# Mutations in an antibody Fv modelled against TsaA

The antibody covered a surface of the bacterial tRNA methyltransferase TsaA formed by a short helical stretch, the glycine-containing loop that follows it, and a neighbouring pair of strands joined by a turn. All structures and binding outcomes described here were predicted by computation, and none was measured.

Target sequence: MDTELKIIGFIKSDFKERKETPKQGNEGGIEAVIQIKEEFSDAMGGLKPGMEIVLLTWLHKADRNCLKVHPRGNTSNPKRGVFSTRSPDRPNPIGIHPVTVSSINGLEIKVHPLEAIDGTPLLDIKNS

Starting Fv: VH: DVQLQESGPSLVKPSQTLSLTCSVTGDSISSDERSWIRKFPGNRLEYMGYVYYARDIFYNPSLKSRISITRDTSKNQYYLDLNSVTTEDTATYYCANQVNDYWGQGTLVTVSA VL: DIVLTQSPATLSVTPGNSVSLSCRASQSVVDYLHWYQQKSHESPRLLIKYADELNSGIPSRFSGSGSGTDFTLSINSVETEDFGMYFCQQVFKYPLTFGGGTKLEIK

The two are predicted to dock like this:
Amino acid sequence: MDTELKIIGFIKSDFKERKETPKQGNEGGIEAVIQIKEEFSDAMGGLKPGMEIVLLTWLHKADRNCLKVHPRGNTSNPKRGVFSTRSPDRPNPIGIHPVTVSSINGLEIKVHPLEAIDGTPLLDIKNS
Amino acid sequence: DVQLQESGPSLVKPSQTLSLTCSVTGDSISSDERSWIRKFPGNRLEYMGYVYYARDIFYNPSLKSRISITRDTSKNQYYLDLNSVTTEDTATYYCANQVNDYWGQGTLVTVSA
Amino acid sequence: DIVLTQSPATLSVTPGNSVSLSCRASQSVVDYLHWYQQKSHESPRLLIKYADELNSGIPSRFSGSGSGTDFTLSINSVETEDFGMYFCQQVFKYPLTFGGGTKLEIK
């Protein structure tokens, strides 16, 4: 039984920490770059500018031992089980990001909108 | 319905700046990367660079110190400036979109004393 | 820069016969390769995009194949309007680059 995930790439962005808020007034949405590892370059075939795709990321800064959270981080509310929430703090912190491909330059794919921490591992890319 | 049309001088003297305009109709210039490509005598094609919205610009390193590509969204036009030209810059200049499925008709620019 | 080498430089063919044109890249471009036709005094015309996708309005006698470093443009039953220059272009990595061209001429 092989359940090992392969990291296929990484997110490059201006966001260095969780909870950063994008600035108002920057039109065109938040862009980020996906850096694909060279060993997976053949899997890029078929990706084109303008395509709508879904990124699956590993939210690597999450607390994987967390099973309950305060909703929206509000400590005045009772904790709930993480599976009833959208918290990244959960046993398998997989992020799901619908994006559009802006451009491709070698192993770098620009996408928007994507607000993910710089260095976030990329697990997979699926068509929409 | 997308059309691109180059305009500018057909003759430029060495050491001057070559300035060309691409007028785009049937599409907004902001919807795509806007490129310049040139074809030398002898059928060699060279990708010069592109401009896109905001700070997304690329210049071929072979031209980096001499090239500027800019745009004016209110006129739906984008521009090529190539400084300090020599006779080796004699070519047909084309404007084109990303992936180059739309090309202008091309304009021959001769650099001669 | 990724160098594209086209061969042969000139290809002479009798109309009605089929031909294949080669484009070889100095490193993998995956499937990010386009083929153009350019006749005298005309702009390049996109024939094949992304290695094997026929562009809208292009006759089905044109087809593309290959991936990675080796690509082929095939023309089944060449017609007299097909004579001219053919260029490949990689659209994988900037600066985008073109091959040196293959001249298709009547035998």

Antibody residues are marked HC (heavy chain) or LC (light chain), and numbering runs sequentially along each chain. Each step introduced mutations into the incumbent, the best design up to that point, and was judged against it.

## LC Lys93 to Asp and LC Tyr94 to Leu

With LC Lys93 changed to Asp and LC Tyr94 to Leu, the Fv was predicted to bind far worse. In the starting design, these CDR-L3 residues lay against the target's turn, Lys93 touching Gly106 and Tyr94 resting on Asn105 while hydrogen-bonding to it through the backbone. The variant could not be placed reliably, so the effects of charge reversal and ring removal remained unresolved.

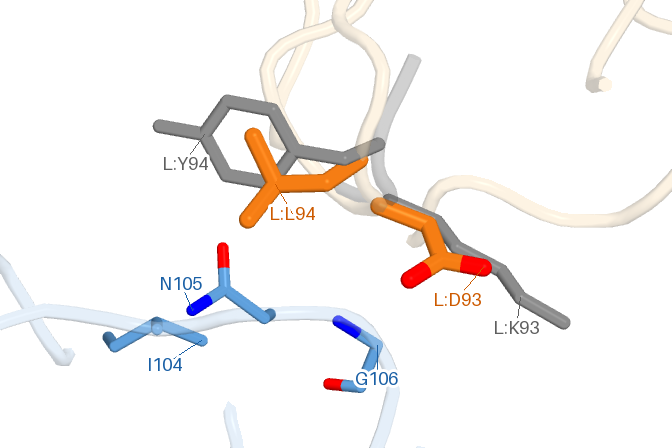
LC Lys93 to Asp and LC Tyr94 to Leu near target Ile104, Asn105 and Gly106, with old side chains gray, new ones orange and target residues blue. Each close-up shows one of several predicted models, with close polar atoms joined by dashes; the description keeps to bonds found in a majority of the models.

## LC Lys93 to Gln and LC Leu96 to Phe

Mutating LC Lys93 to Gln and LC Leu96 to Phe was expected to enhance affinity. Gln93 only grazed target Asn105 and Gly106, while Phe96 just reached target Ile104, where leucine had made no lasting contact. Elsewhere, HC Arg71 gained a salt bridge to target Glu27. The larger ring may have helped fill the interface, although neither mutation was tested alone. This variant became the incumbent.

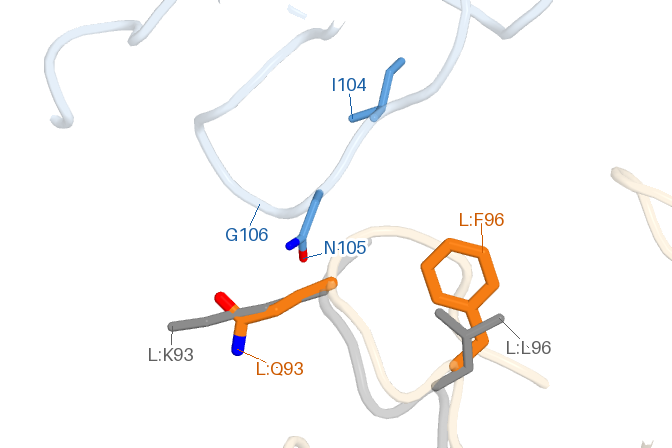
LC Lys93 to Gln and LC Leu96 to Phe beside target Ile104, Asn105 and Gly106.

## HC Tyr53 to Arg and HC Asp56 to Trp

Two CDR-H2 mutations, HC Tyr53 to Arg and HC Asp56 to Trp, were predicted to be tolerated, with little net change. Arg53 exchanged the tyrosine's contacts with target Glu27 and Gly28 for a salt bridge to target Glu31. Trp56 removed a negative charge near Glu31, hydrogen-bonded to that residue and lay against target Lys110, but gave up the aspartate's salt bridge to the lysine. Gains and losses apparently balanced, and the incumbent was retained.

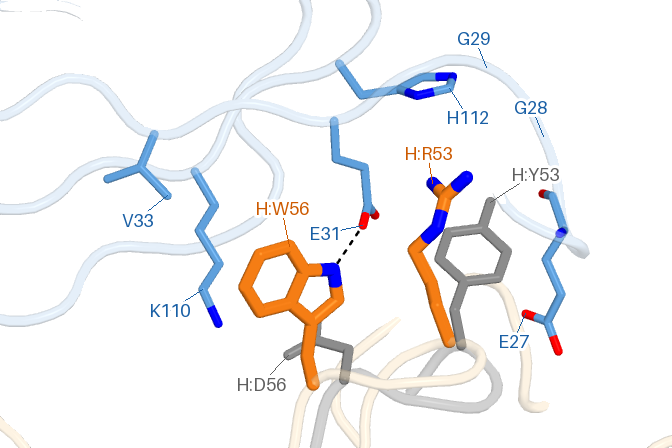
HC Tyr53 to Arg and HC Asp56 to Trp with target Glu27, Gly28, Glu31 and Lys110.

## LC Asp31 to Pro and LC Tyr32 to Trp

Predicted affinity was much lower when LC Asp31 became Pro and LC Tyr32 became Trp. Asp31 had touched target Gly45 and hydrogen-bonded to the backbone of Gly46. Tyr32 had bonded to the backbone of target Met44 and Leu47 while nestling against Leu47 and Ile104. No dependable complex emerged. Proline has no polar side chain and tryptophan is bulkier and lacks the hydroxyl, so either could have disrupted this CDR-L1 network.

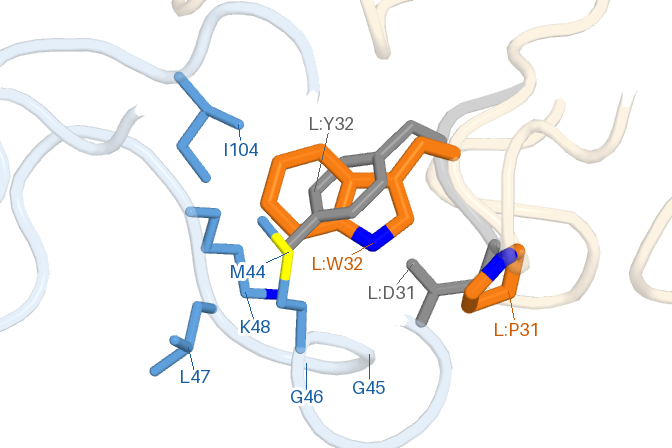
LC Asp31 to Pro and LC Tyr32 to Trp, overlaid on the incumbent's pose, with target Met44 to Lys48 and Ile104.

## LC Val30 to Met and LC Phe92 to Ile

The variant carrying LC Val30 to Met and LC Phe92 to Ile was expected to be a much weaker binder. Val30 had only brushed target Ser41, Asp42 and Gly45, whereas Phe92 had contacted target Met44 and Gly106 and shared a main-chain hydrogen bond with the latter. The variant's position was uncertain. Losing the ring may have mattered, but the longer methionine could also have contributed.

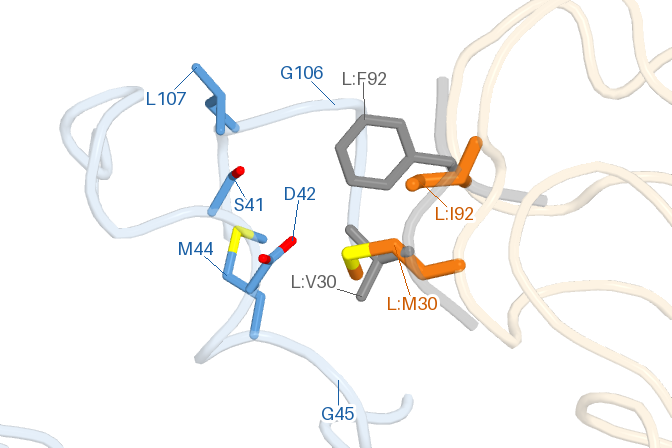
LC Val30 to Met and LC Phe92 to Ile near target Ser41, Asp42, Met44 and Gly106.

## HC Ser30 to Thr and LC Val30 to Ile

Changing HC Ser30 to Thr together with LC Val30 to Ile was predicted to be advantageous. Each mutation added a single carbon. Thr30 reached target Glu27, where serine had had no persistent partner, and Ile30 turned a glancing contact into packing against target Ser41 and Met44. HC Tyr53 also gained contact with target Glu31. Small gaps had plausibly been filled, and both mutations were carried forward.

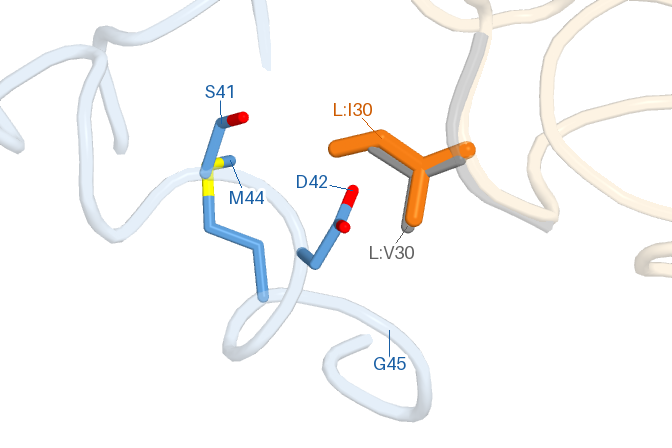
LC Val30 to Ile beside target Ser41, Asp42, Met44 and Gly45.

## LC Tyr50 to Glu and LC Tyr94 to Asn

The combination of LC Tyr50 to Glu and LC Tyr94 to Asn was expected to reduce affinity sharply. Tyr50 in CDR-L2 had lain against target Lys48, which glutamate scarcely reached despite its complementary charge. Asn94 kept the backbone bond to target Asn105 but lost the packing. The HC Arg71 salt bridge also disappeared, as did the contacts of HC Gln98 with target Pro49 and Ser102, suggesting a wider disturbance.

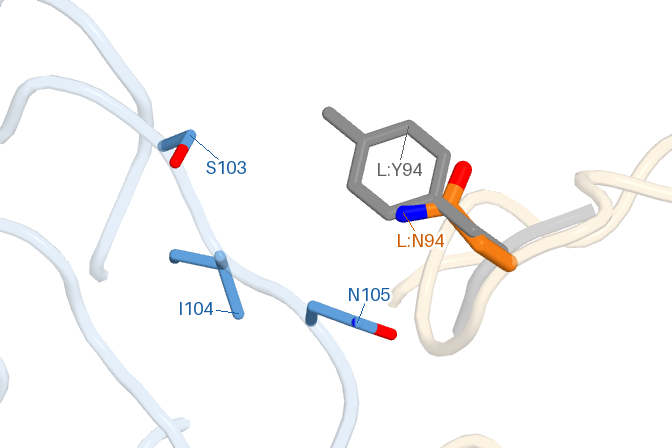
LC Tyr94 to Asn beside target Ser103, Ile104 and Asn105.

## LC Tyr50 to Gly and LC Phe92 to Trp

LC Tyr50 to Gly, paired with LC Phe92 to Trp, was predicted to be severely damaging. Trp92 preserved the bond to target Gly106 and extended its packing to Met44 and Leu107. Gly50, however, left target Lys48 without its aromatic partner, and HC Gln98 again lost its contacts. Whether tryptophan was itself harmful could not be determined.

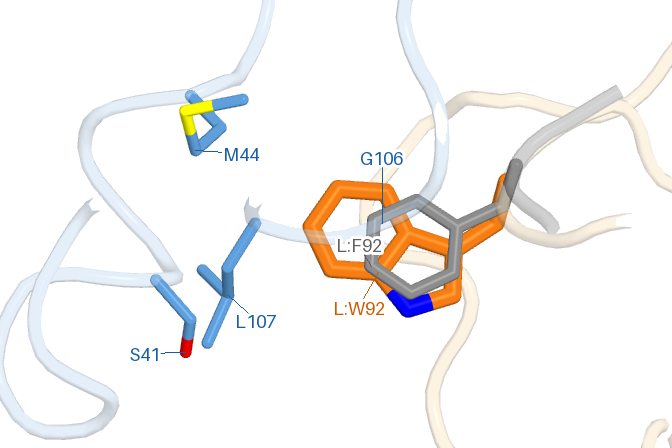
LC Phe92 to Trp with target Ser41, Met44, Gly106 and Leu107.

## HC Tyr50 to Glu and LC Tyr32 to Trp

An Fv with HC Tyr50 changed to Glu and LC Tyr32 to Trp was predicted to bind much worse. HC Tyr50 had only skimmed target Lys110, while LC Tyr32 had engaged the backbone of target Met44 and Leu47. No credible binding arrangement was found. Both variants containing Trp32 behaved this way, which implicated that mutation without isolating it.

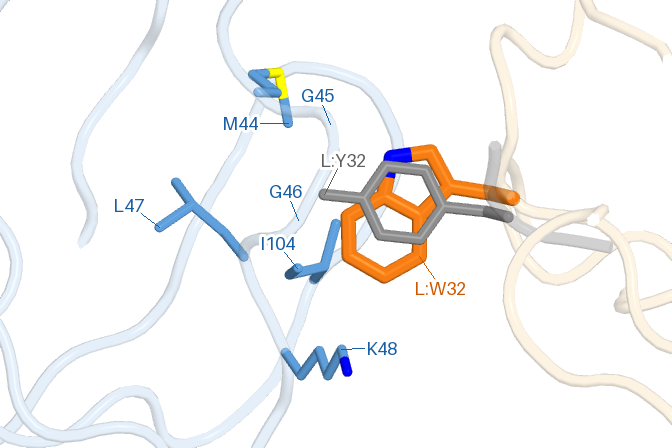
LC Tyr32 to Trp, overlaid on the incumbent's pose, with target Met44 to Lys48 and Ile104.

## LC Gln93 to His and LC Tyr94 to Phe

For LC Gln93 to His with LC Tyr94 to Phe, predicted affinity was lower. His93 added a hydrogen bond to target Asn105, and Phe94 retained the backbone bond but no longer packed against that residue. HC Gln98 lost its contacts, although HC Tyr52 reached target Ser102 and LC Tyr32 leaned on target Met44. An aromatic ring at LC position 94 was thus insufficient in this pairing.

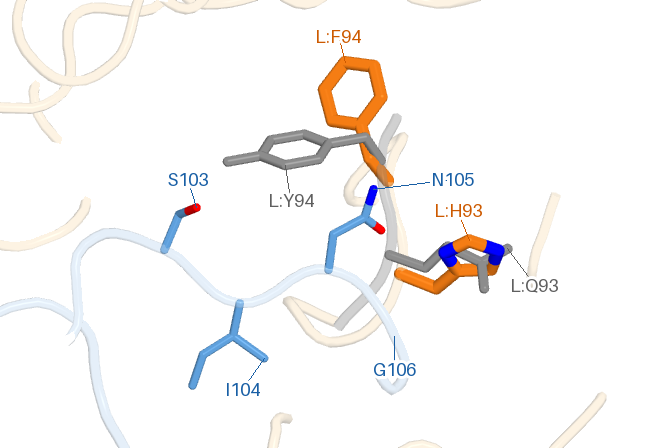
LC Gln93 to His and LC Tyr94 to Phe beside target Ser103 to Gly106.

## LC Phe92 to Tyr and LC Tyr94 to Ile

Replacing LC Phe92 with Tyr and LC Tyr94 with Ile gave a design expected to be a weaker binder. Both residues kept their backbone bonds and packing at target Gly106 and Asn105, respectively, so local contacts did not explain the result. The visible loss was again that of HC Gln98 from target Pro49 and Ser102.

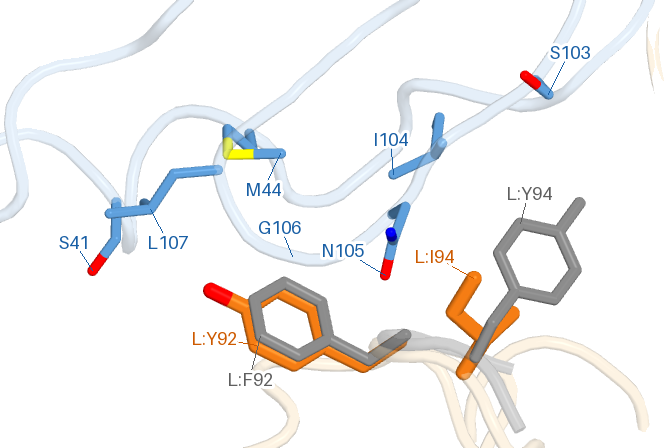
LC Phe92 to Tyr and LC Tyr94 to Ile with target Met44, Asn105, Gly106 and Leu107.

## HC Glu33 to Tyr and LC Ile30 to Tyr

Mutating both HC Glu33 and LC Ile30 to Tyr left predicted affinity about the same. Tyr33 kept a hydrogen bond to target Ser103 and added packing on Ser102 and Ser103. Tyr30 hydrogen-bonded to target Ser41 and touched Asp42, but relinquished Met44. These exposed target residues seemed to accommodate larger rings without net benefit, and the incumbent stood.

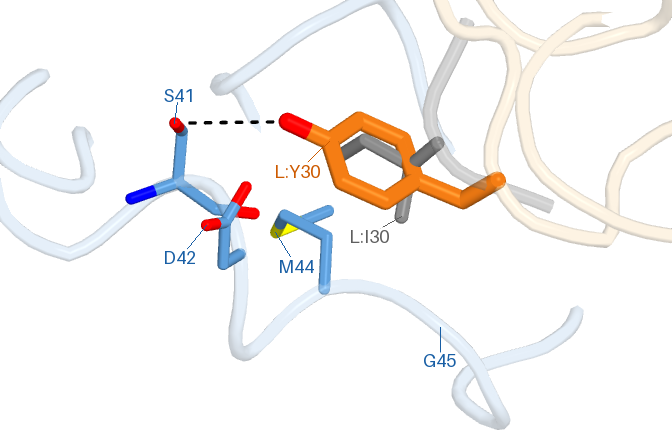
LC Ile30 to Tyr beside target Ser41, Asp42, Met44 and Gly45.

## HC Glu33 to Gln and HC Tyr53 to Thr

With HC Glu33 mutated to Gln and HC Tyr53 to Thr, the Fv was expected to be a stronger binder. Gln33 traded the hydrogen bond to target Ser103 for a faint contact, and Thr53 gave up the tyrosine's interactions with target Glu27, Gly28 and Glu31. These losses did not account for the gain, though removing a negative charge near an acidic region may have helped. The variant became the incumbent.

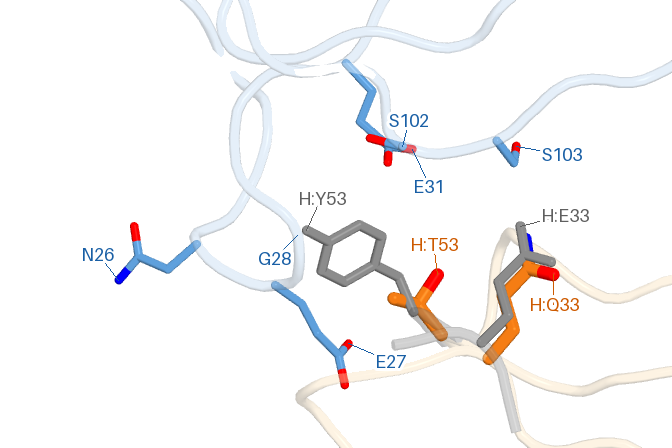
HC Glu33 to Gln and HC Tyr53 to Thr with target Glu27, Gly28, Glu31 and Ser103.

## LC Tyr50 to Val and LC Tyr94 to Ala

Introducing LC Tyr50 to Val and LC Tyr94 to Ala was expected to reduce affinity greatly. Val50 did not maintain contact with target Lys48, and Ala94 kept only the backbone bond to target Asn105. The shorter side chains presumably left both sites poorly covered, and the incumbent was kept.

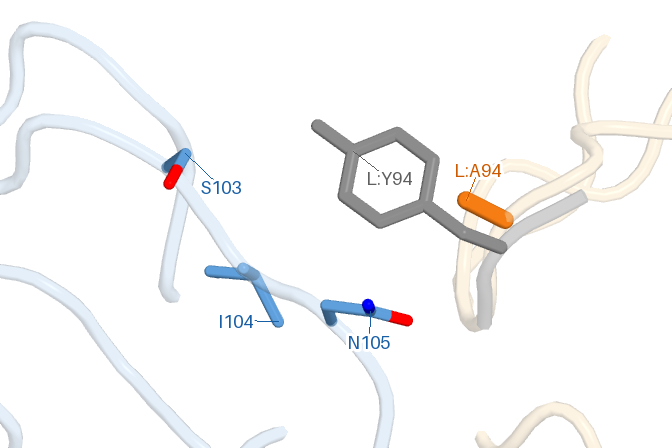
LC Tyr94 to Ala beside target Ser103, Ile104 and Asn105.

## The resulting design

The best design carried HC Thr30, Gln33 and Thr53 with LC Ile30, Gln93 and Phe96. It was predicted to bind far better than the starting Fv, and its interface was modelled with confidence.

Final Fv: VH: DVQLQESGPSLVKPSQTLSLTCSVTGDSITSDQRSWIRKFPGNRLEYMGYVYTARDIFYNPSLKSRISITRDTSKNQYYLDLNSVTTEDTATYYCANQVNDYWGQGTLVTVSA VL: DIVLTQSPATLSVTPGNSVSLSCRASQSVIDYLHWYQQKSHESPRLLIKYADELNSGIPSRFSGSGSGTDFTLSINSVETEDFGMYFCQQVFQYPFTFGGGTKLEIK

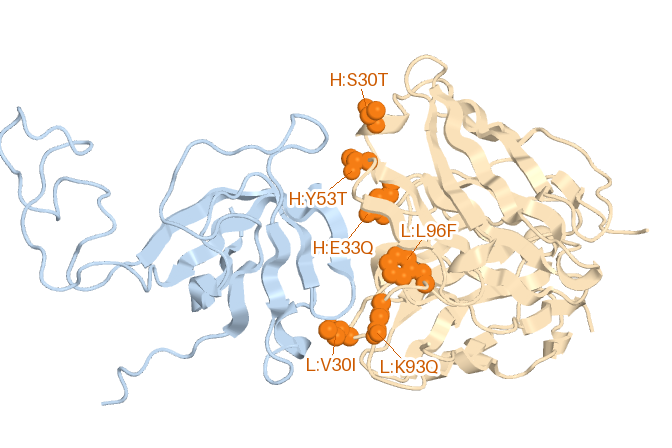
The final complex, with the target pale blue, the Fv pale orange and side chains that differ from the start as orange spheres.

## What the predictions favored on this surface

The predictions favored an interface carried mainly by LC aromatic residues: Tyr32 bonding to the backbone of target Met44 and Leu47, Tyr50 against target Lys48, Phe92 on target Gly106 and Tyr94 on target Asn105. Every variant altering one of these was predicted to bind worse, although each carried a second mutation. Polar support came from LC Asp31 at the target Gly46 backbone, LC Glu53 and HC Asp56 paired with target Lys48 and Lys110, and HC Gln98 at target Pro49 and Ser102.

Predicted gains came, always in pairs, from modestly larger side chains at LC positions 30 and 96 and HC position 30, neutral glutamines at LC 93 and HC 33, and a small threonine at HC 53. The predictions argued against enlarging LC Tyr32, shortening LC Tyr50 or Tyr94, and assuming that additional contacts would raise affinity.